Fv Mutations at the N-Terminal Surface of a Ferrous Iron Transport Protein A

The target is ferrous iron transport protein A from Thermodesulfobacteriota, and the sequence may be only one domain of it. Proteins of this family belong to a bacterial system for ferrous iron uptake.

Target sequence: MNGLIPLSMVDGSKEVTVVAINAGRGLQARLFSLGLIPGVTIKVLSNSRPGPVRISIKDTRLALGWGVAQKIIVSE

The site centers on the target's N-terminal loop, M1 to P6. Around it lie M9, the strand residues T17, V19, G39, T41, I73 and S75, the loop residue P38, the helix residue Q70 and the C-terminal E76. The surface is largely nonpolar, with polar backbone and one acidic residue at its edge.

The binder is an antibody Fv, numbered sequentially along each chain.

Starting VH and VL: VH: QVQLQQSGSEMARPGASVKLPCKASGDLFTGYAFHWVKQRHGHGPEWIGNIFPTIDLTNYAEKFKNKVTLTVDRSSRTVYMHLSRLTSEDSAVYYCTRYSSKEKKQYWGQGTSLTVSS VL: DILMTQTPLSLPVSLGDQASISCRSSQNLPPKIARKLFEWYLQRPGQSPKLLIYKASNRASGVPDRFSGSGSGTDFTLKISRVEAEDLGIYYCFQNRLSSSTFGGGTKLEIK

Predicted complex (target, then binder):
Amino acid sequence: MNGLIPLSMVDGSKEVTVVAINAGRGLQARLFSLGLIPGVTIKVLSNSRPGPVRISIKDTRLALGWGVAQKIIVSE
Amino acid sequence: QVQLQQSGSEMARPGASVKLPCKASGDLFTGYAFHWVKQRHGHGPEWIGNIFPTIDLTNYAEKFKNKVTLTVDRSSRTVYMHLSRLTSEDSAVYYCTRYSSKEKKQYWGQGTSLTVSS
Amino acid sequence: DILMTQTPLSLPVSLGDQASISCRSSQNLPPKIARKLFEWYLQRPGQSPKLLIYKASNRASGVPDRFSGSGSGTDFTLKISRVEAEDLGIYYCFQNRLSSSTFGGGTKLEIK
């Protein structure tokens, strides 16, 4: 079974594909505007748990709060 | 060796409820979803649902949403499948399964054989 | 729920034949997600399903190169270039669509 996992649990140096955003309309719209949409590939730069998850989307770097990262479901 | 440990067999009467354990050993208890699969003798596998053990997210196939509840006990590293209002149609083997990214492998429990009879 | 329709339901072959199994989903996903979440399993009697192909086209560990997967969108195909006795059994497609994941109905590969 394809390895679906919350982004908050993905280790650094891994690439993942966004599958779904498990959030209300407001947060989903904000994440979409940042390029976090189903089908996009992101690279996890660091995840030191607890704390922000740092990612890269097409060379753009973002820091996502732990709670936000829990709502982004990804696949390896 | 890391494994998903299930009970071998369970017996129940019609109308009762049962709670089937799936205990993850080693590093199988991480953020990846645990999936449950039903297979009646002579039939194909059916996806029941999944549970993400590190967040509050469960998903069920429509056929099972009023039959099954998935829960997790983090302290015992155990995922449970609760089946209610048992009938003979619930007699089957129930598998738990989970992907391991480190080993790039899908792990399956040995299956629990549930028999529902009066 | 999503339907995963496999054809054929039964596929009788002679050893050494090429075999082709199709799976179609009733609902589309973005192309990259559709392929990334698509898998093929083989089940032999008395065993749990065994992963053969993941991400539509990648062979799982230990799977011979006579197995190949292809497809995108809603249509996926498994091919076996030269069927061997160990390949007999029931093949299932699977796609994890988070809340609507399902197996196909199966294709029995058997000696004619």
């Amino acid at each position: 079974m394809n390895g679906l996992i919350p982004l908050s649990m993905v280790d650094g140096s891994k690439e993942v594909t966004v599958v779904a955003i498990n959030a209300g309309r407001g947060l989903q719209a904000r994440l979409f505007s940042l390029g976090l949409i189903p089908g996009v590939t992101i690279k996890v730069l660091s995840n030191s748990r607890p704390g922000p998850v740092r990612i890269s989307i097409k060379d753009t770097r973002l820091a996502l709060g732990w709670g936000v990262a829990q709502k982004i479901i990804v696949s390896e | 060796q890391v494994q998903l440990q299930q009970s071998g067999s369970e017996m129940a009467r019609p109308g009762a409820s049962v709670k089937l354990p799936c205990k993850a050993s080693g590093d199988l208890f991480t953020g990846y979803a645990f999936h449950w699969v039903k297979q009646r003798h002579g039939h194909g596998p059916e996806w029941i649902g999944n549970i993400f053990p590190t967040i509050d997210l469960t998903n069920y196939a429509e056929k099972f949403k009023n039959k099954v509840t998935l829960t997790v006990d983090r302290s015992s590293r155990t995922v449970y499948m609760h089946l209610s209002r048992l009938t003979s149609e619930d007699s089957a083997v129930y598998y738990c399964t989970r992907y391991s990214s480190k080993e790039k492998k899908q792990y399956w429990g040995q299956g629990t054989s549930l028999t529902v009879s009066s | 729920d999503i339907l995963m329709t496999q054809t054929p339901l039964s596929l009788p072959v002679s050893l050494g034949d090429q075999a082709s199994i199709s799976c179609r989903s009733s609902q589309n996903l973005p192309p990259k997600i559709a392929r990334k979440l698509f898998e093929w399993y083989l089940q032999r009697p008395g065993q749990s399903p065994k992963l053969l192909i993941y991400k539509a086209s990648n062979r799982a560990s230990g799977v011979p190169d006579r197995f190949s997967g292809s497809g995108s969108g809603t249509d996926f195909t498994l091919k076996i270039s030269r069927v061997e006795a160990e390949d007999l059994g029931i093949y299932y497609c699977f796609q994890n669509r988070l809340s609507s994941s399902t197996f196909g109905g199966g294709t029995k590969l058997e000696i004619k």

In the starting model, VH H35, T97 and W108 and VL F94 and F103 surround target M1. VH F52, I55 and L57 cover the P6 and I73 side, while VL CDR-L1 reaches the strands. All structures here are computed, and so are the outcomes, which are judged from modelled complexes and how well their interfaces score; nothing is measured. Each round mutates the best design so far, called the template.

1. The mutation is VH Y99W, in CDR-H3, where Y99 packs against target G3. Predicted affinity for the Y99W variant stays about the same, and the template is unchanged. In the model, W99 rests on N2 instead of G3. Both residues are large and aromatic, which probably explains why the swap is tolerated.

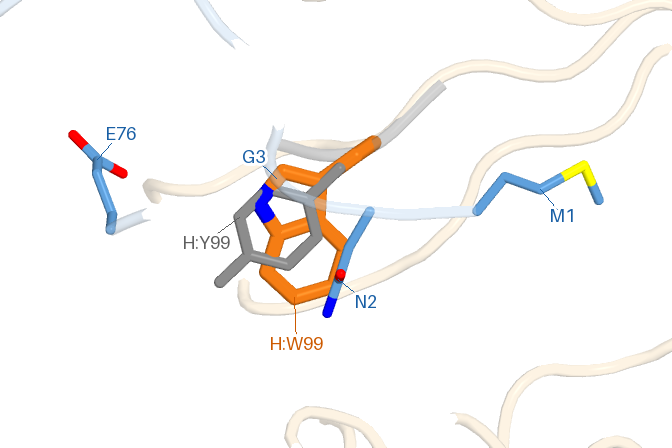
VH Y99W near target M1, N2, G3 and E76, with the old side chain in gray, the new one in orange and the target's residues in blue. These views use one predicted model apiece and draw its polar contacts as dashes; only those that persist from model to model count as bonds in the text.

2. Two mutations come together: VH Y99L and VL L37I. Y99 packs against target G3, and L37, in CDR-L1, against V19. Note re Y99L with L37I: the pair is predicted to weaken affinity for the target, so the template stays. L99 now lies against N2, while I37 is only loosely near L4. Hydrogen bonds to E76 from VH S101 and VL K36 disappear, as does the contact of VL L98 with L4. Losing the aromatic ring at VH 99 may contribute, but the pair cannot be separated.

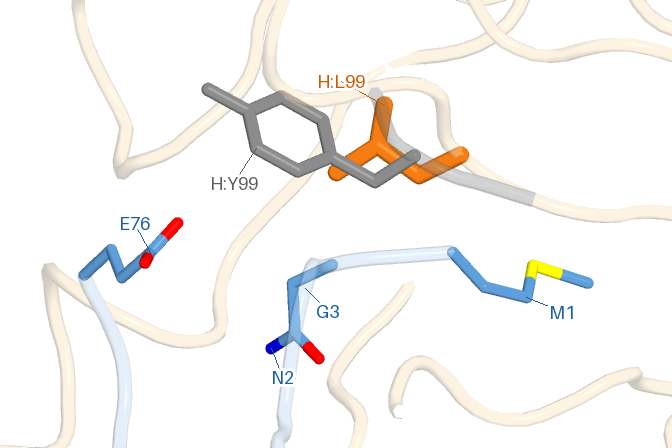
VH Y99L near target M1, N2, G3 and E76.

3. This round joins VH I55L, in CDR-H2, to VL K36E, in CDR-L1. I55 packs on target P6 and Q70; K36 touches T17, S75 and E76 and hydrogen-bonds to the E76 backbone. What the pair does, basically, is leave predicted binding about as it was, and the template is kept. L55 holds the same two contacts. E36 gives up E76 but hydrogen-bonds to S75, so one polar contact probably stands in for another.

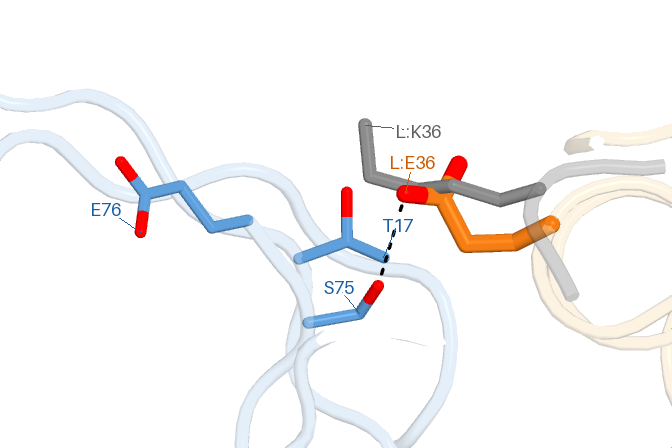
VL K36E near target T17, S75 and E76.

4. VH Y32E, in CDR-H1, is paired with VL I33K, in CDR-L1. Y32 packs on target G3 and I5 and hydrogen-bonds to E76; I33 packs on P38 and G39. With both mutations, the predicted affinity of the binder for the target falls a long way, and neither is kept. E32 retains only I5, and K33 only G39. VL N96 and L98 also lose L4. An acidic E32 near the acidic E76 is a likely source of repulsion, though the share owed to I33K is unknown.

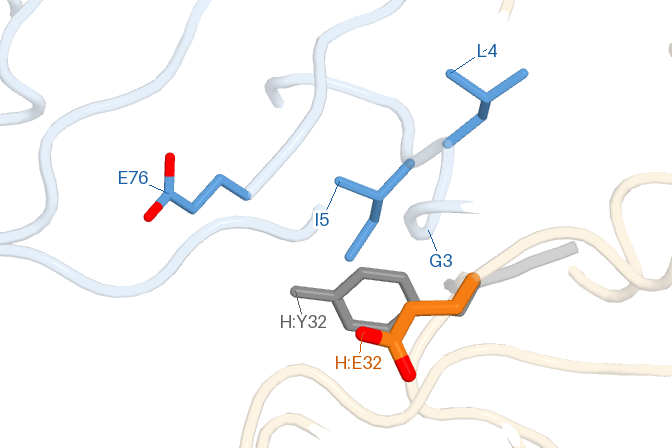
VH Y32E near target G3, L4, I5 and E76.

5. VH Q106T, in CDR-H3, is combined with VL I33L. Q106 packs on target M1 and hydrogen-bonds to its backbone; I33 packs on P38 and G39. Once both mutations are made, the modelled interaction with the target is strengthened, and the pair enters the template. T106 keeps both contacts with M1, while L33 shifts to V19. VH S101 gains a hydrogen bond to K14, and VL K36 one to T17. The shorter T106 and the reshaped nonpolar L33 may each help, but the round does not say which matters more.

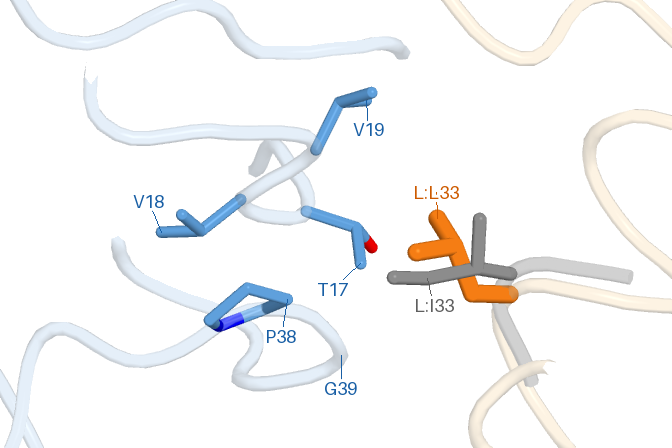
VL I33L near target T17, V18, V19, P38 and G39.

6. Both mutations are in CDR-L1: VL L37T and E39S. In the new template, L37 sits loosely near target N2, L4, V19 and S75, while E39 packs on M1 and N2 and hydrogen-bonds to the N2 backbone. Predicted change in binding for L37T with E39S: essentially none, and the template stands. T37 is only loosely near N2, and S39 has no lasting contact. VH Y32 gains packing on E76, and the VL K36 hydrogen bond moves from the E76 backbone to that of S75. These shifts may offset the loss of the longer side chains.

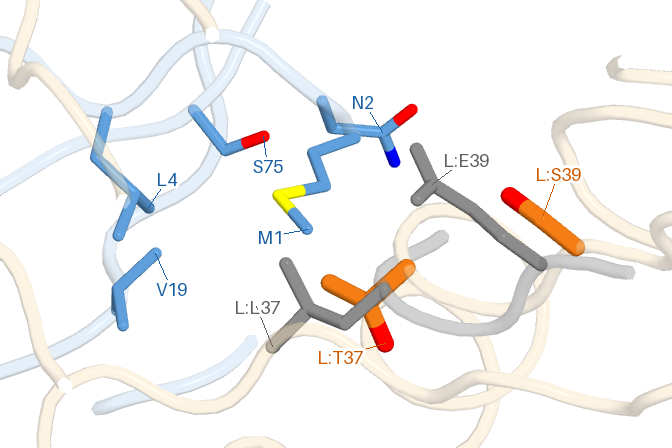
VL L37T and E39S near target M1, N2, L4, V19 and S75.

7. VL K36R is made alone. K36 hydrogen-bonds to target T17 and the E76 backbone and packs on both residues. Predicted affinity for the K36R variant stays about the same, so the template does not change. R36 keeps both hydrogen bonds and the packing on T17, and its own backbone now bonds to N2. The retained positive charge and hydrogen-bonding ability fit this result.

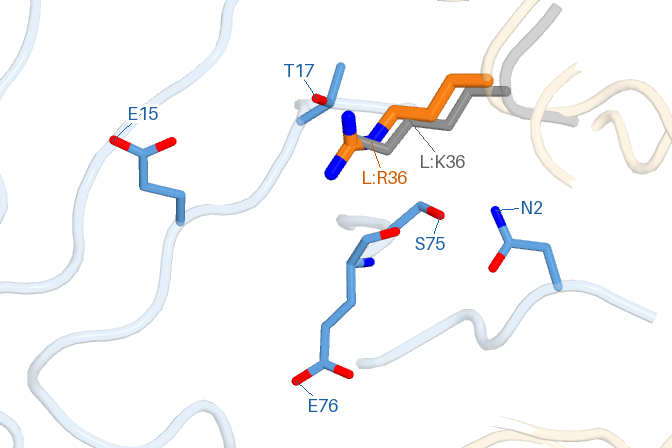
VL K36R near target N2, E15, T17, S75 and E76.

8. VH I55D is joined to VL L37R. I55 packs on target P6 and Q70, and L37 lies loosely near N2, L4, V19 and S75. Note re I55D with L37R: the pair is predicted to weaken affinity for the target, and the template is retained. D55 makes no stable contact. R37 packs on N2 and L4 and hydrogen-bonds to S75, yet VH L57 loses N22 and I73, and VL L98 loses I73. A charged D55 is a poor match for the nonpolar P6, but the round does not isolate its effect.

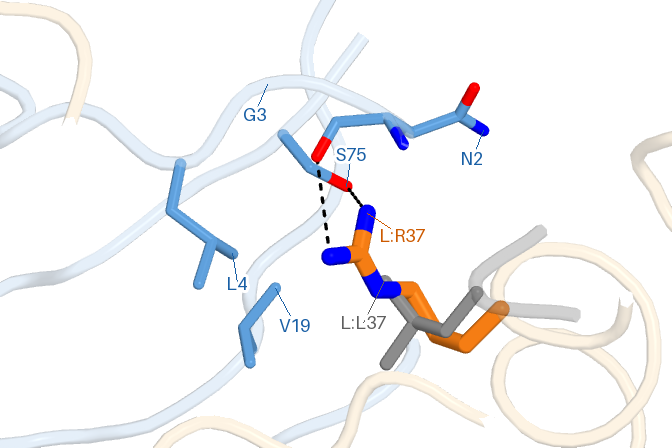
VL L37R near target N2, G3, L4, V19 and S75.

9. VL L37Y tests the same CDR-L1 position alone, where L37 has only loose contacts with target N2, L4, V19 and S75. What L37Y does, basically, is leave predicted binding about as it was, and the template holds. Y37 settles against V19. Its ring offers nonpolar surface, as leucine does, which may be why the larger side chain is accepted.

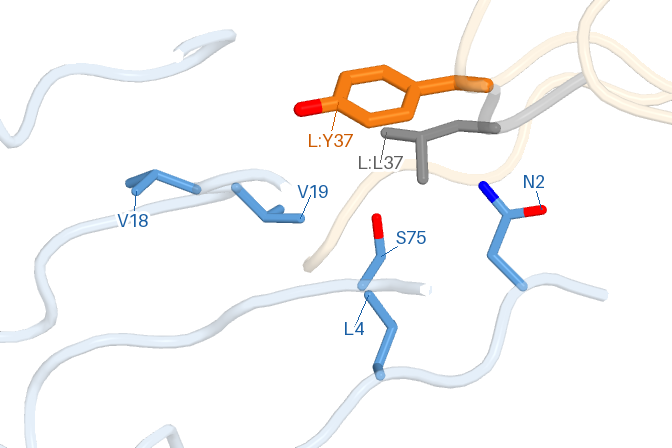
VL L37Y near target N2, L4, V18, V19 and S75.

10. VH T54S, in CDR-H2, accompanies VH Y99W. T54 packs on target M9, and Y99 on N2 and G3. With both mutations, the predicted affinity of the binder for the target stays about where it was, and the template is not replaced. S54 and W99 keep the contacts of the residues they replace. VH S101 loses its hydrogen bond to K14, while VL L33 gains T17 and P38. Both swaps are conservative, one between small hydroxyl residues and one between aromatics, which fits the result.

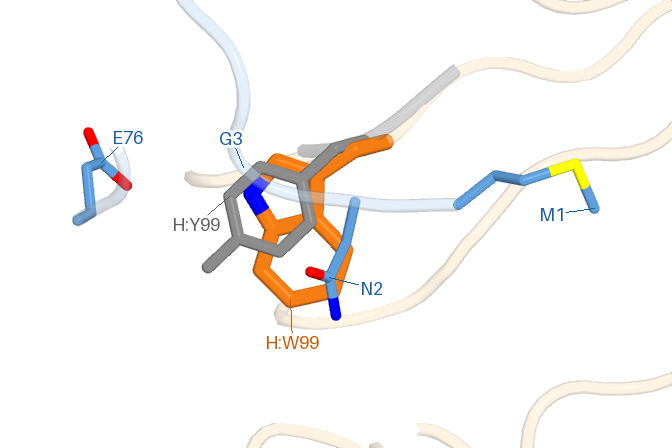
VH Y99W near target M1, N2, G3 and E76.

11. VH G31D is in CDR-H1, where G31 lies loosely near target L4, I5, P6 and M9. Once G31D is made, the modelled interaction with the target is undermined, and the template keeps its glycine. D31 packs on I5 and M9, but VH S101 loses its hydrogen bond to K14. A side chain where there was none probably crowds this stretch, although the contacts do not show it directly.

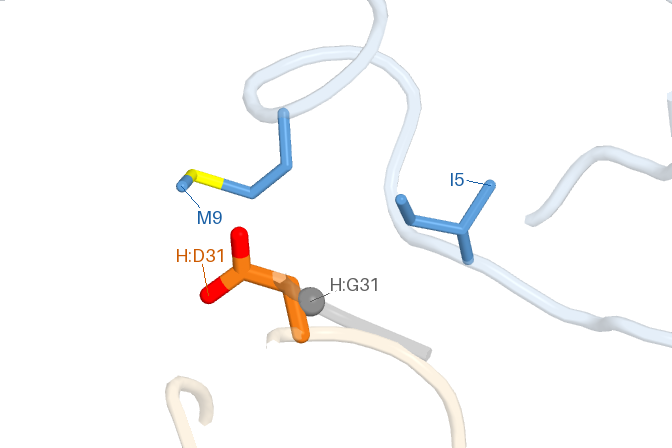
VH G31D near target I5 and M9.

12. VL N96G is in CDR-L3. N96 hydrogen-bonds to target N2 and packs on L4. Predicted change in binding for N96G: an increase, and the mutation joins the template. G96 bonds to N2 through its backbone, as VL L37 now does. VH H35 gains a hydrogen bond to the N2 backbone, and VH T97 packs on M1, while VH Y99 loses N2. Removing the side chain probably lets the chains settle more closely around the N-terminus.

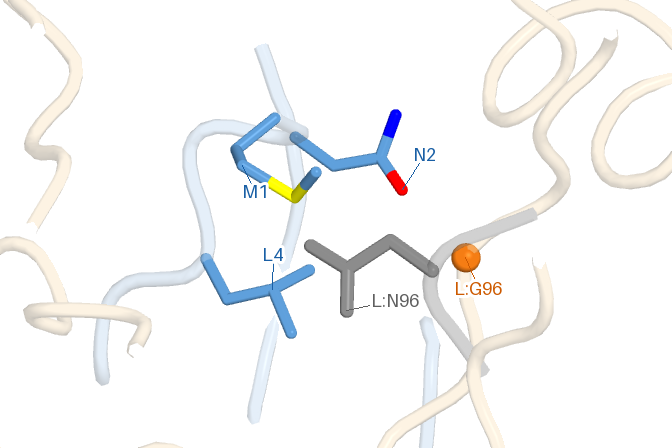
VL N96G near target M1, N2 and L4.

13. VH T106M is paired with VL E39T. T106 packs on target M1 and hydrogen-bonds to its backbone; E39 contacts M1 in the same two ways and also hydrogen-bonds to N2. Predicted affinity for the paired variant stays about the same, and the template is unchanged. M106 packs on M1 and N2, while T39 is only loosely near N2. VH V37 and W47 gain M1, but the backbone hydrogen bonds from VL L37 and G96 to N2 are lost. Added nonpolar packing may compensate for the missing polar contacts.

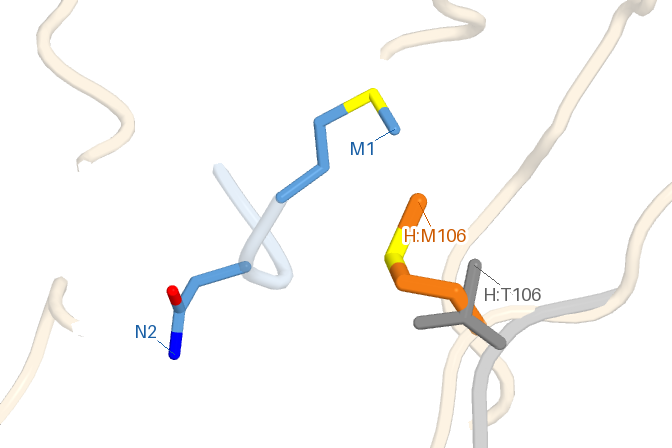
VH T106M near target M1 and N2.

14. VH G31F returns to the CDR-H1 glycine, still only loosely near target L4, I5, P6 and M9. Note re G31F: it is predicted to weaken affinity for the target, so G31 remains in the template. F31 packs on I5 and M9, but VH T54 loses M9, S101 loses K14, and the salt bridge between VH K104 and E76 breaks. Bulk at this position is the likely problem, since the new contacts are themselves nonpolar.

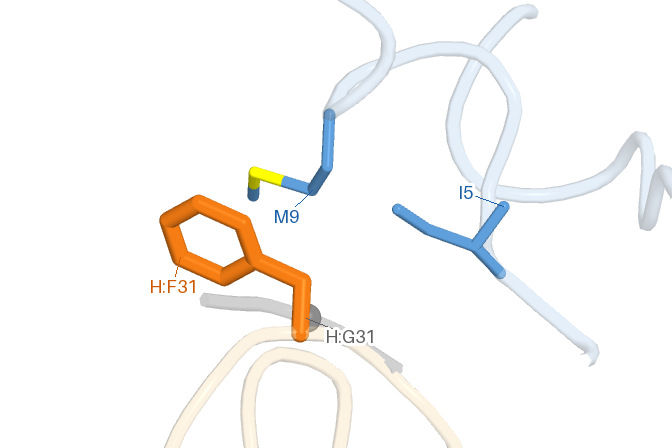
VH G31F near target I5 and M9.

15. VH F52I is in CDR-H2, where F52 packs on target L4, I5, P6 and I73. What F52I does, basically, is leave predicted binding about as it was, and the template keeps F52. I52 retains P6 and I73 but loses L4 and I5. VH Y99 gains a hydrogen bond to E76, while VL L37 and G96 lose their backbone bonds to N2. The smaller side chain is still nonpolar, which probably preserves enough of the packing.

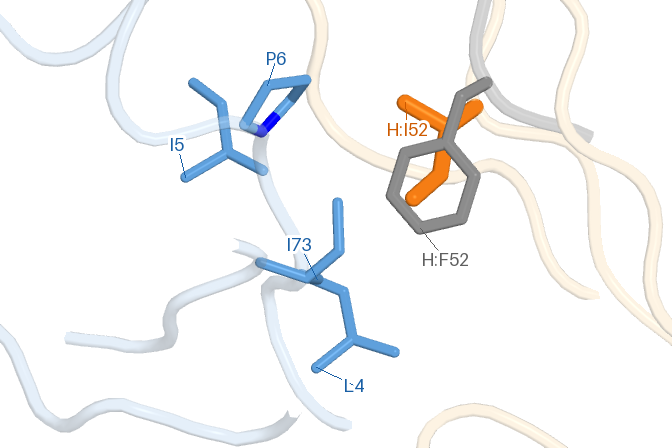
VH F52I near target L4, I5, P6 and I73.

The best design is therefore the template from round 12, carrying VH Q106T, VL I33L and VL N96G. It is predicted to bind far better than the starting Fv, with a confidently modelled interface.

Final VH and VL: VH: QVQLQQSGSEMARPGASVKLPCKASGDLFTGYAFHWVKQRHGHGPEWIGNIFPTIDLTNYAEKFKNKVTLTVDRSSRTVYMHLSRLTSEDSAVYYCTRYSSKEKKTYWGQGTSLTVSS VL: DILMTQTPLSLPVSLGDQASISCRSSQNLPPKLARKLFEWYLQRPGQSPKLLIYKASNRASGVPDRFSGSGSGTDFTLKISRVEAEDLGIYYCFQGRLSSSTFGGGTKLEIK

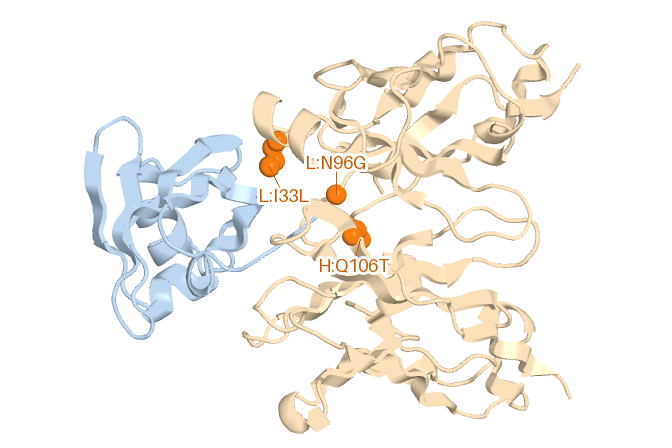
The whole final complex, with the target in pale blue, the binder in pale orange and the side chains that differ from the start as orange spheres.

What this target wants from a binder, as far as the predictions favor anything, is a close fit around its N-terminus. VL 96 favors glycine, the one gain traced to a single mutation. VH 31 also favors glycine: an acidic and an aromatic side chain each do worse there alone. Nonpolar residues suit the P6 and I73 side, with F or I accepted at VH 52 and I or L at VH 55; D55 appears only in a weaker pair. VH 99 accepts Y or W, while L99 is seen only in a losing pair. Y32 is best kept near E76, since Y32E belongs to the pair with the largest predicted loss. Leucine at VL 33 and threonine at VH 106 improve the design together, so their separate value is open, and M106 is tolerated alongside E39T.

Other positions are more forgiving. VL 36 accepts K or R, and E in a pair. VL 37 accepts Y alone and T in a pair; I and R there occur only in losing pairs and remain unresolved. The contacts of VL E39 look dispensable, though only in paired tests. The main things to avoid are bulk at VH 31 and, more tentatively, acidic side chains facing E76 or the nonpolar P6.